Single substitutions in a nanobody against an Actinomycetes transposase

Target (transposase, possibly one domain of it): MLAGVDDYDGVAYANMVFGEIDWGEVGEHNPATRAARKGTTEQNVHTEWATEACQDPRRWVRSAESRSGMTVKVTGWSASAGFLVTVVLAPKARPPGERWWGATAWKAKAAENKRYREG

Starting nanobody: QVQLQESGGGLVQAGGSLRLSCAASERTLDNYVMGWFRQGPGKEREFAAAILWRIDFTYYADSVKGRFTISRDNDKNTVYLQMNSLKPDDTAVYYCAATRYRALMQFDDEDLYDYWGQGTQVTVSS

Both chains are numbered sequentially, without an antibody numbering scheme. All structures and outcomes here came from computational prediction, and real binding may differ.

At the start, the binder's CDR2 lay across the target's strands around V88, A90 and W101 to T104. CDR3 reached the target's W23, T47 and A105, and its acidic residues faced a basic stretch of the target made up of R34, R37 and K38.

Mutant 1. D109E lengthened a CDR3 aspartate that formed salt bridges with the target's R34, R37 and K38. The mutant was predicted to bind worse than the starting design. It could not be placed reliably on the target. The charge was unchanged, so the extra methylene may have put the carboxylate in a poorer position.

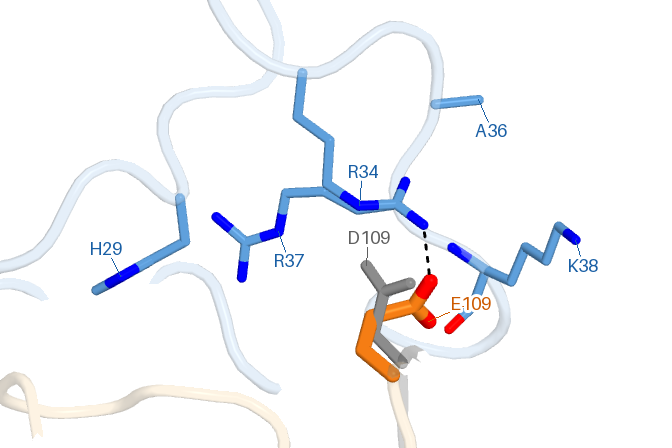
D109E beside target R34, R37 and K38, with the old side chain gray, the new one orange and target residues blue. These views use one predicted model apiece and draw its polar contacts as dashes; the discussion ignores those that don't recur across predictions.

Mutant 2. I55K replaced a CDR2 isoleucine that rested on the target's A90, W101 and A103. Predicted binding was far worse, and no trustworthy complex emerged. This nonpolar patch probably offered nothing to offset the cost of stripping water from a charged amine.

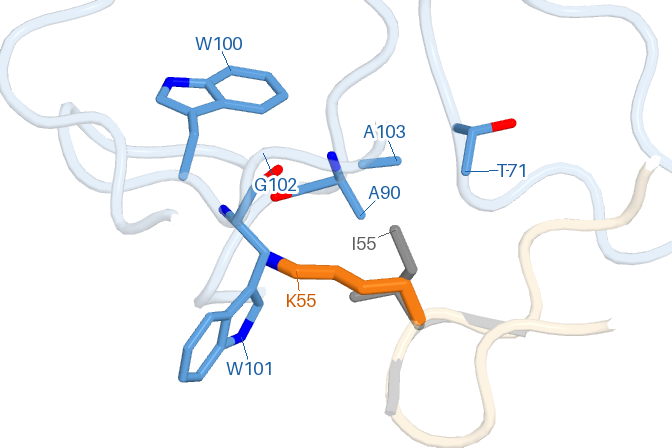
I55K, laid onto the earlier design's pose, with target A90, W101 and A103.

Mutant 3. Q106M exchanged a CDR3 glutamine lying against the target's R34 for methionine. It was predicted to bind worse, and its position on the target was uncertain. A polar amide may have suited this charged neighborhood better than a thioether.

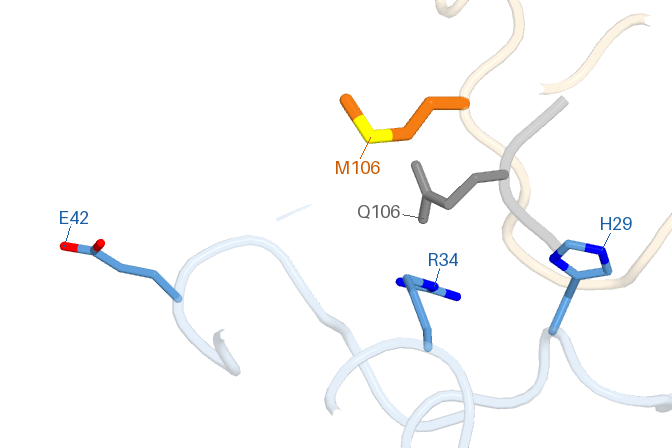
Q106M with target H29, R34 and E42.

Mutant 4. T58D altered a CDR2 threonine that had no consistent contact with the target. This mutant was predicted to bind better and became the best design so far. The aspartate lay against the target's R67 and hydrogen-bonded to its backbone. The backbones of binder D56 and I70 also gained hydrogen bonds, to target S68 and R67 respectively. A short acidic side chain seemed to help fasten this arginine-bearing loop.

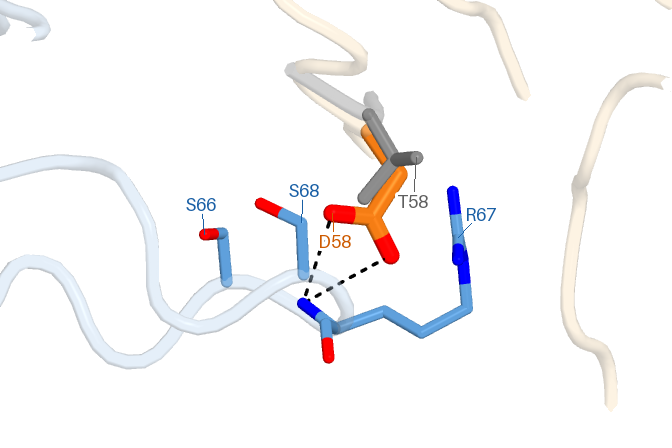
T58D with target S66, R67 and S68.

Mutant 5. Y101Q, added to T58D, replaced a CDR3 tyrosine that hydrogen-bonded to the backbone of target A103. Predicted binding was better, and the substitution was carried forward. Glutamine kept the bond and also met the target's V26, and the binder shifted. Binder R54 gained a hydrogen bond to the backbone of target G102, binder Y59 reached target W106, and framework K65 formed a salt bridge with target E65. In exchange, binder R54 left target W101, binder I55 left target A90, and binder D56 lost its backbone bond to target S68. The slimmer side chain may have allowed a closer fit while preserving the polar contact.

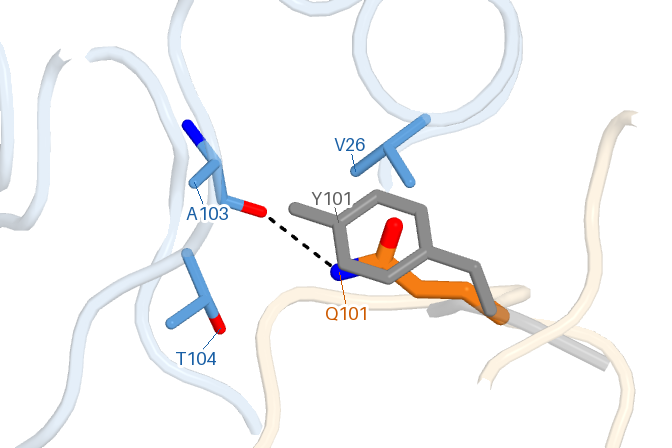
Y101Q with target V26, A103 and T104, the old binder laid onto the new pose.

Mutant 6. R102L changed a CDR3 arginine that now only grazed the target's V26 and P31. The mutant was predicted to bind worse than the best design so far, which carried T58D and Y101Q. Leucine settled against the target's E25 and H29. A nonpolar group was probably a poorer neighbor than a positive charge for this acidic stretch.

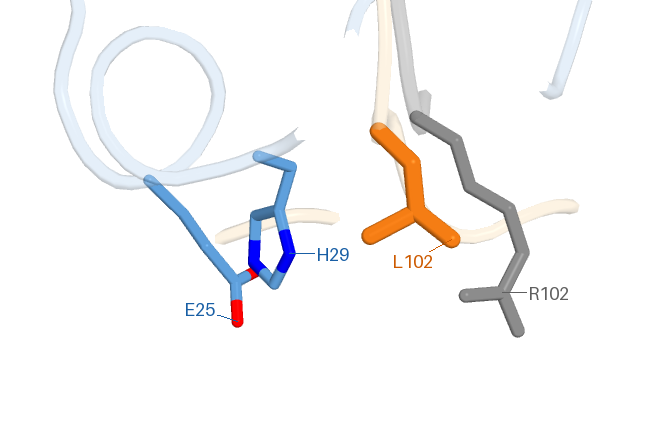
R102L with target E25 and H29.

Mutant 7. N31E replaced a CDR1 asparagine that touched and hydrogen-bonded to the target's E25. It was predicted to bind about as well as before and was not kept. The glutamate still touched target E25, but with like charges close together and no hydrogen bond. The contacts did not explain why this cost so little.

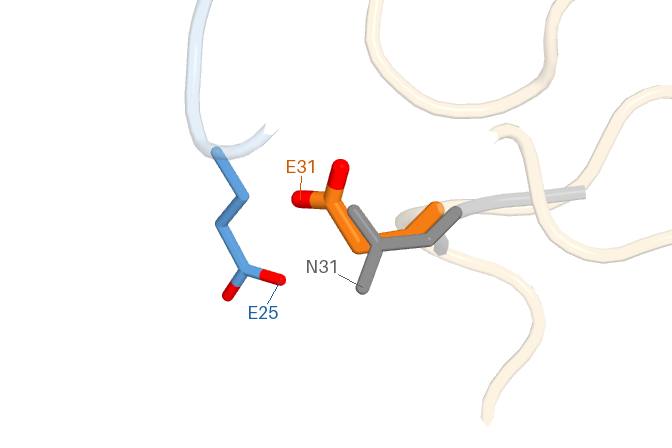
N31E with target E25.

Mutant 8. F57K put lysine in place of a CDR2 phenylalanine that covered the target's A64, S66, T71, V88 and A103. The prediction was for far worse binding, with no dependable placement of the binder. As at binder position 55, the likely cause was a charge forced onto a largely nonpolar surface.

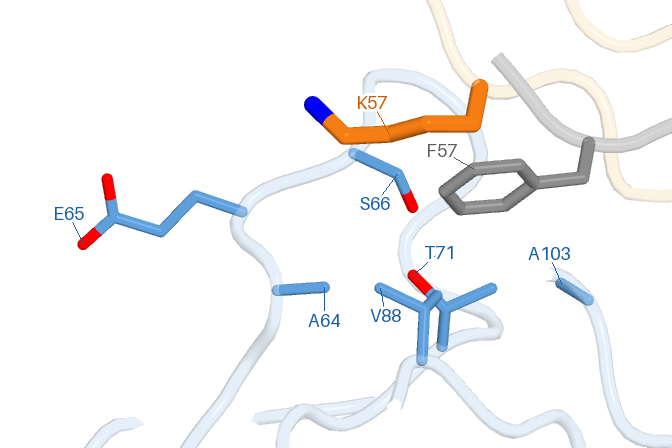
F57K with target A64, S66, T71, V88 and A103.

Mutant 9. D56W replaced a CDR2 aspartate that formed a salt bridge with the target's R67. This mutant was predicted to bind far worse. Tryptophan lay on target S68 instead. Binder R54 lost its bond to the backbone of target G102, and binder F57 came away from target S66 and A103. The bulky ring appeared to unsettle CDR2 as well as removing a charge pair.

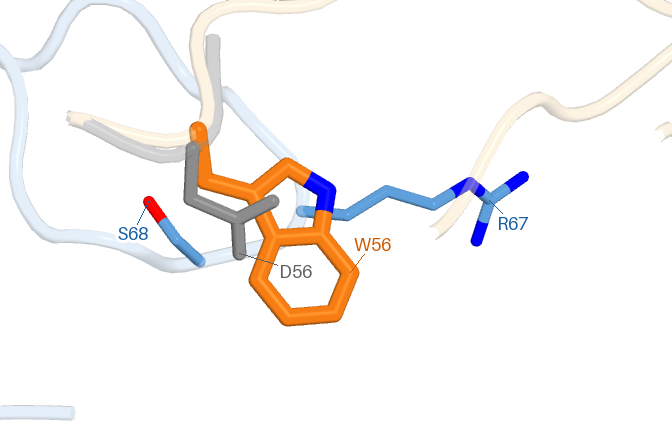
D56W with target R67 and S68, the old binder laid onto the new pose.

Mutant 10. Y59W enlarged a CDR2 tyrosine that leaned on the target's W106. Predicted binding was about the same, so tyrosine stayed. Tryptophan touched both K73 and W106 of the target, which suggested room for either ring but no advantage in the larger one.

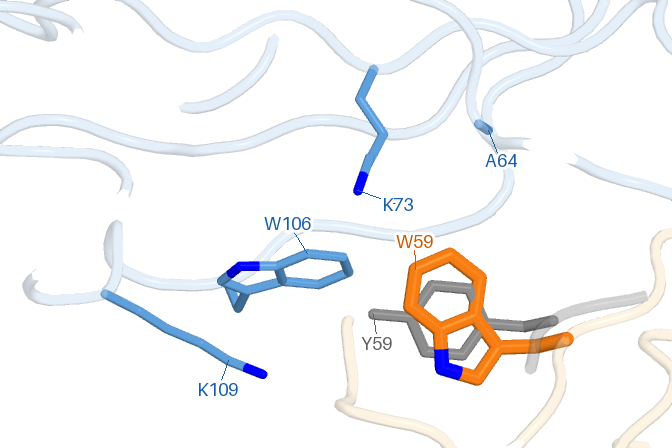
Y59W with target K73 and W106.

Mutant 11. L112W changed a CDR3 leucine that rested against the target's R34. The mutant was predicted to bind worse. Tryptophan found no lasting contact, and the binder moved. Binder R54 traded its bond to the target's G102 backbone for contact with target W101. Binder I55 reached target T71 and A90, but it and binder F57 both left target A103. The ring probably could not fit where leucine had met the arginine.

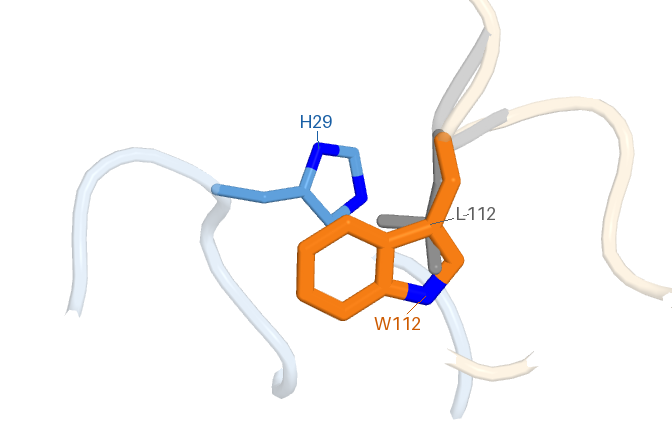
L112W with target H29, the old binder laid onto the new pose.

Mutant 12. A103I enlarged a CDR3 alanine in contact with the target's P31 and N44. Predicted binding was essentially unchanged, and the substitution was dropped. Isoleucine touched the same residues, while binder F57 lost contact with the target's own A103. The added bulk seemed to be accommodated without reaching anything new.

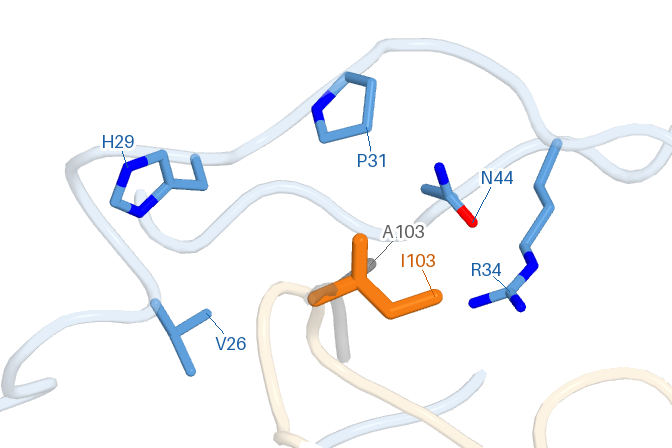
A103I with target P31 and N44.

Mutant 13. L112P put proline in place of the CDR3 leucine lying on the target's R34. It was predicted to bind worse. Proline made no steady contact, and binder Y59 lost target W106. Neither proline nor tryptophan had kept this position on the arginine, which suggested that leucine's reach and shape mattered.

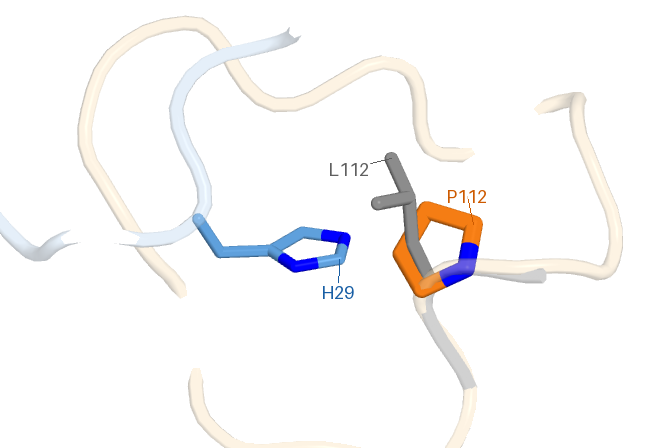
L112P with target H29, the old binder laid onto the new pose.

Mutant 14. R102W replaced the CDR3 arginine that brushed the target's V26 and P31. Binding was predicted to be far worse. Tryptophan lay against target N30, and binder A103 lost target P31. Binder D109 also moved away from the like charge of target E42, without rescuing the result. As with leucine, losing the positive charge may have hurt, and the larger ring may also have crowded the loop.

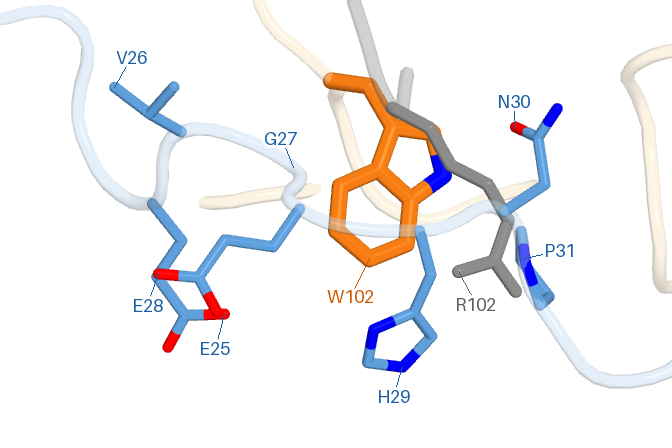
R102W with target residues E25 to P31.

Mutant 15. L104V shortened a CDR3 leucine nestled among the target's W23, V26, V45, T47, T104 and A105. The mutant was predicted to bind worse. Valine no longer reached target V26 or T104, and the pose changed. Binder R54, I55 and D56 met target W101, A90 and S68 respectively, while binder R54, I55 and D58 lost target G102, A103 and S66. The smaller side chain probably left this pocket underfilled.

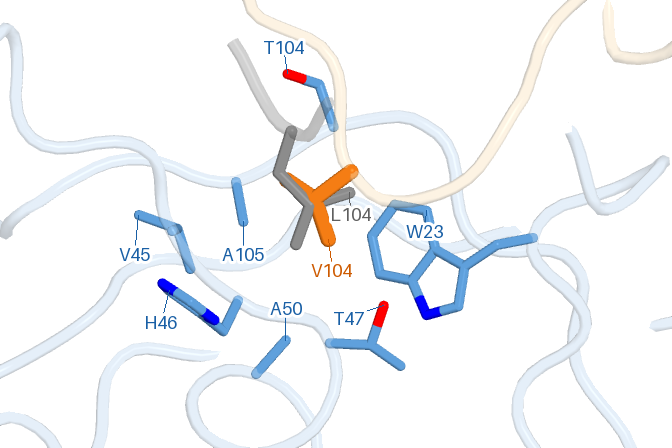
L104V with target W23, V45, T47, T104 and A105.

Mutant 16. D111E lengthened a CDR3 aspartate that formed a salt bridge with the target's R37. Predicted binding stayed about level, and aspartate was retained. Glutamate only skimmed target R34 and K38, and binder L104 lost target T104. The salt bridge therefore appeared to contribute little in this pose.

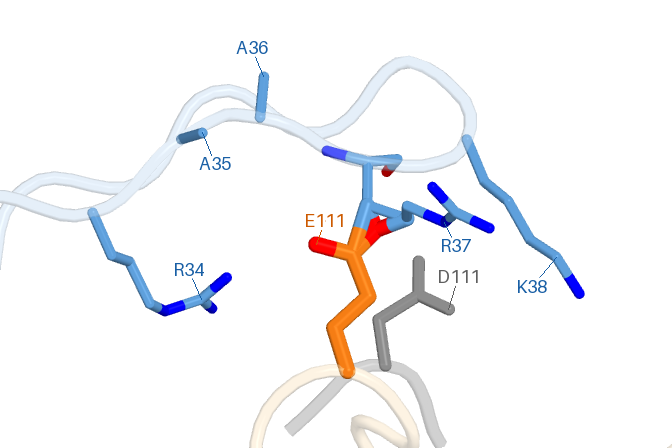
D111E with target R34, R37 and K38.

Mutant 17. Y113A removed the ring of a CDR3 tyrosine that had only marginal contact with the target's R37. This mutant was predicted to bind worse. Alanine had no stable contact, and the effects spread. Binder L52 met target T104 and binder Q106 hydrogen-bonded to target K109, but binder F57 lost target A103, binder Y59 lost target W106, and binder D58 lost a salt bridge with target R67. The tyrosine may have acted indirectly, by supporting the shape of CDR3.

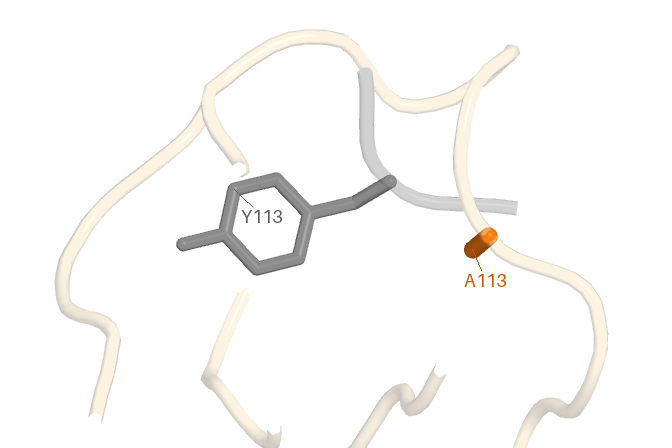
Y113A, with no target residue close enough to be drawn.

Mutant 18. F57L substituted leucine for the CDR2 phenylalanine on the target's A64, S66, T71, V88 and A103. It was predicted to bind better and was kept. Leucine gave up target A64 and S66 but held T71, V88 and A103, while binder Y59 now touched and hydrogen-bonded to target K73. Unlike lysine, leucine kept the position nonpolar, and its smaller size may have let the neighboring tyrosine settle closer.

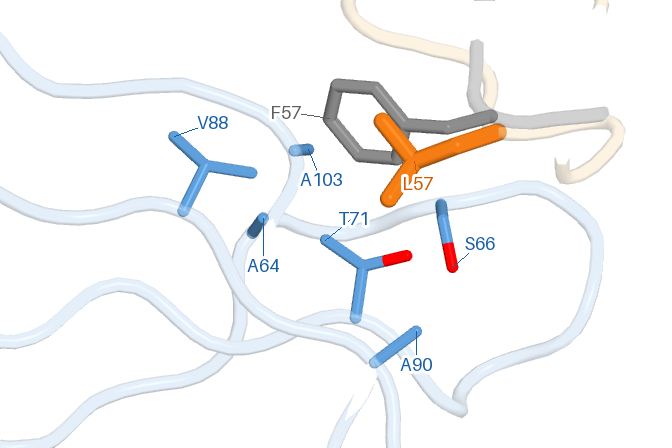
F57L with target A64, S66, T71, V88 and A103.

The best design overall carried T58D, Y101Q and F57L. It was predicted to bind far better than the starting nanobody, with a confidently modelled interface.

Final nanobody: QVQLQESGGGLVQAGGSLRLSCAASERTLDNYVMGWFRQGPGKEREFAAAILWRIDLDYYADSVKGRFTISRDNDKNTVYLQMNSLKPDDTAVYYCAATRQRALMQFDDEDLYDYWGQGTQVTVSS

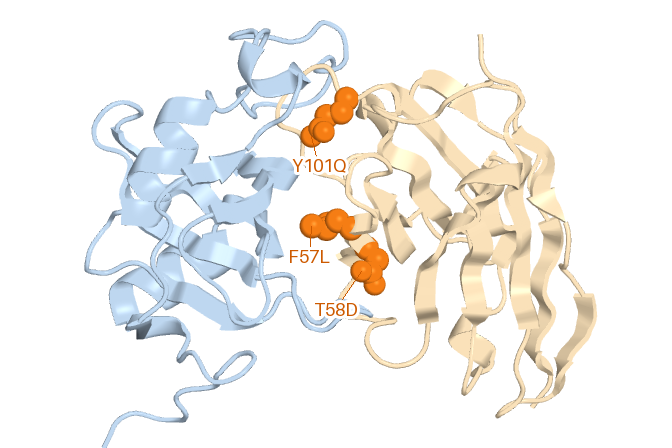
The final complex, with the target pale blue, the binder pale orange and the side chains that differ from the start as orange spheres.

Against this target, the predictions favored nonpolar anchors of the appropriate size. These were binder I55 on target W101 and A103, binder L57 on target T71, V88 and A103, and binder L104 in the pocket around target W23, V26, V45 and T47. Around them, they favored aspartates at binder positions 56 and 58 beside target R67, and glutamine at 101 to bond with the target's A103 backbone. Either tyrosine or tryptophan served at binder 59 beside target W106, and leucine did best at binder 112 against target R34. Binder positions 31, 103 and 111 tolerated the substitutions tried.

The predictions disfavored lysine at binder 55 or 57, tryptophan at 56, and a shorter side chain at 104. They also argued against hydrophobic replacements for binder R102 and against trimming binder Y113, although both barely met the target. D109E and Q106M were unfavorable too, though tested only in the starting design.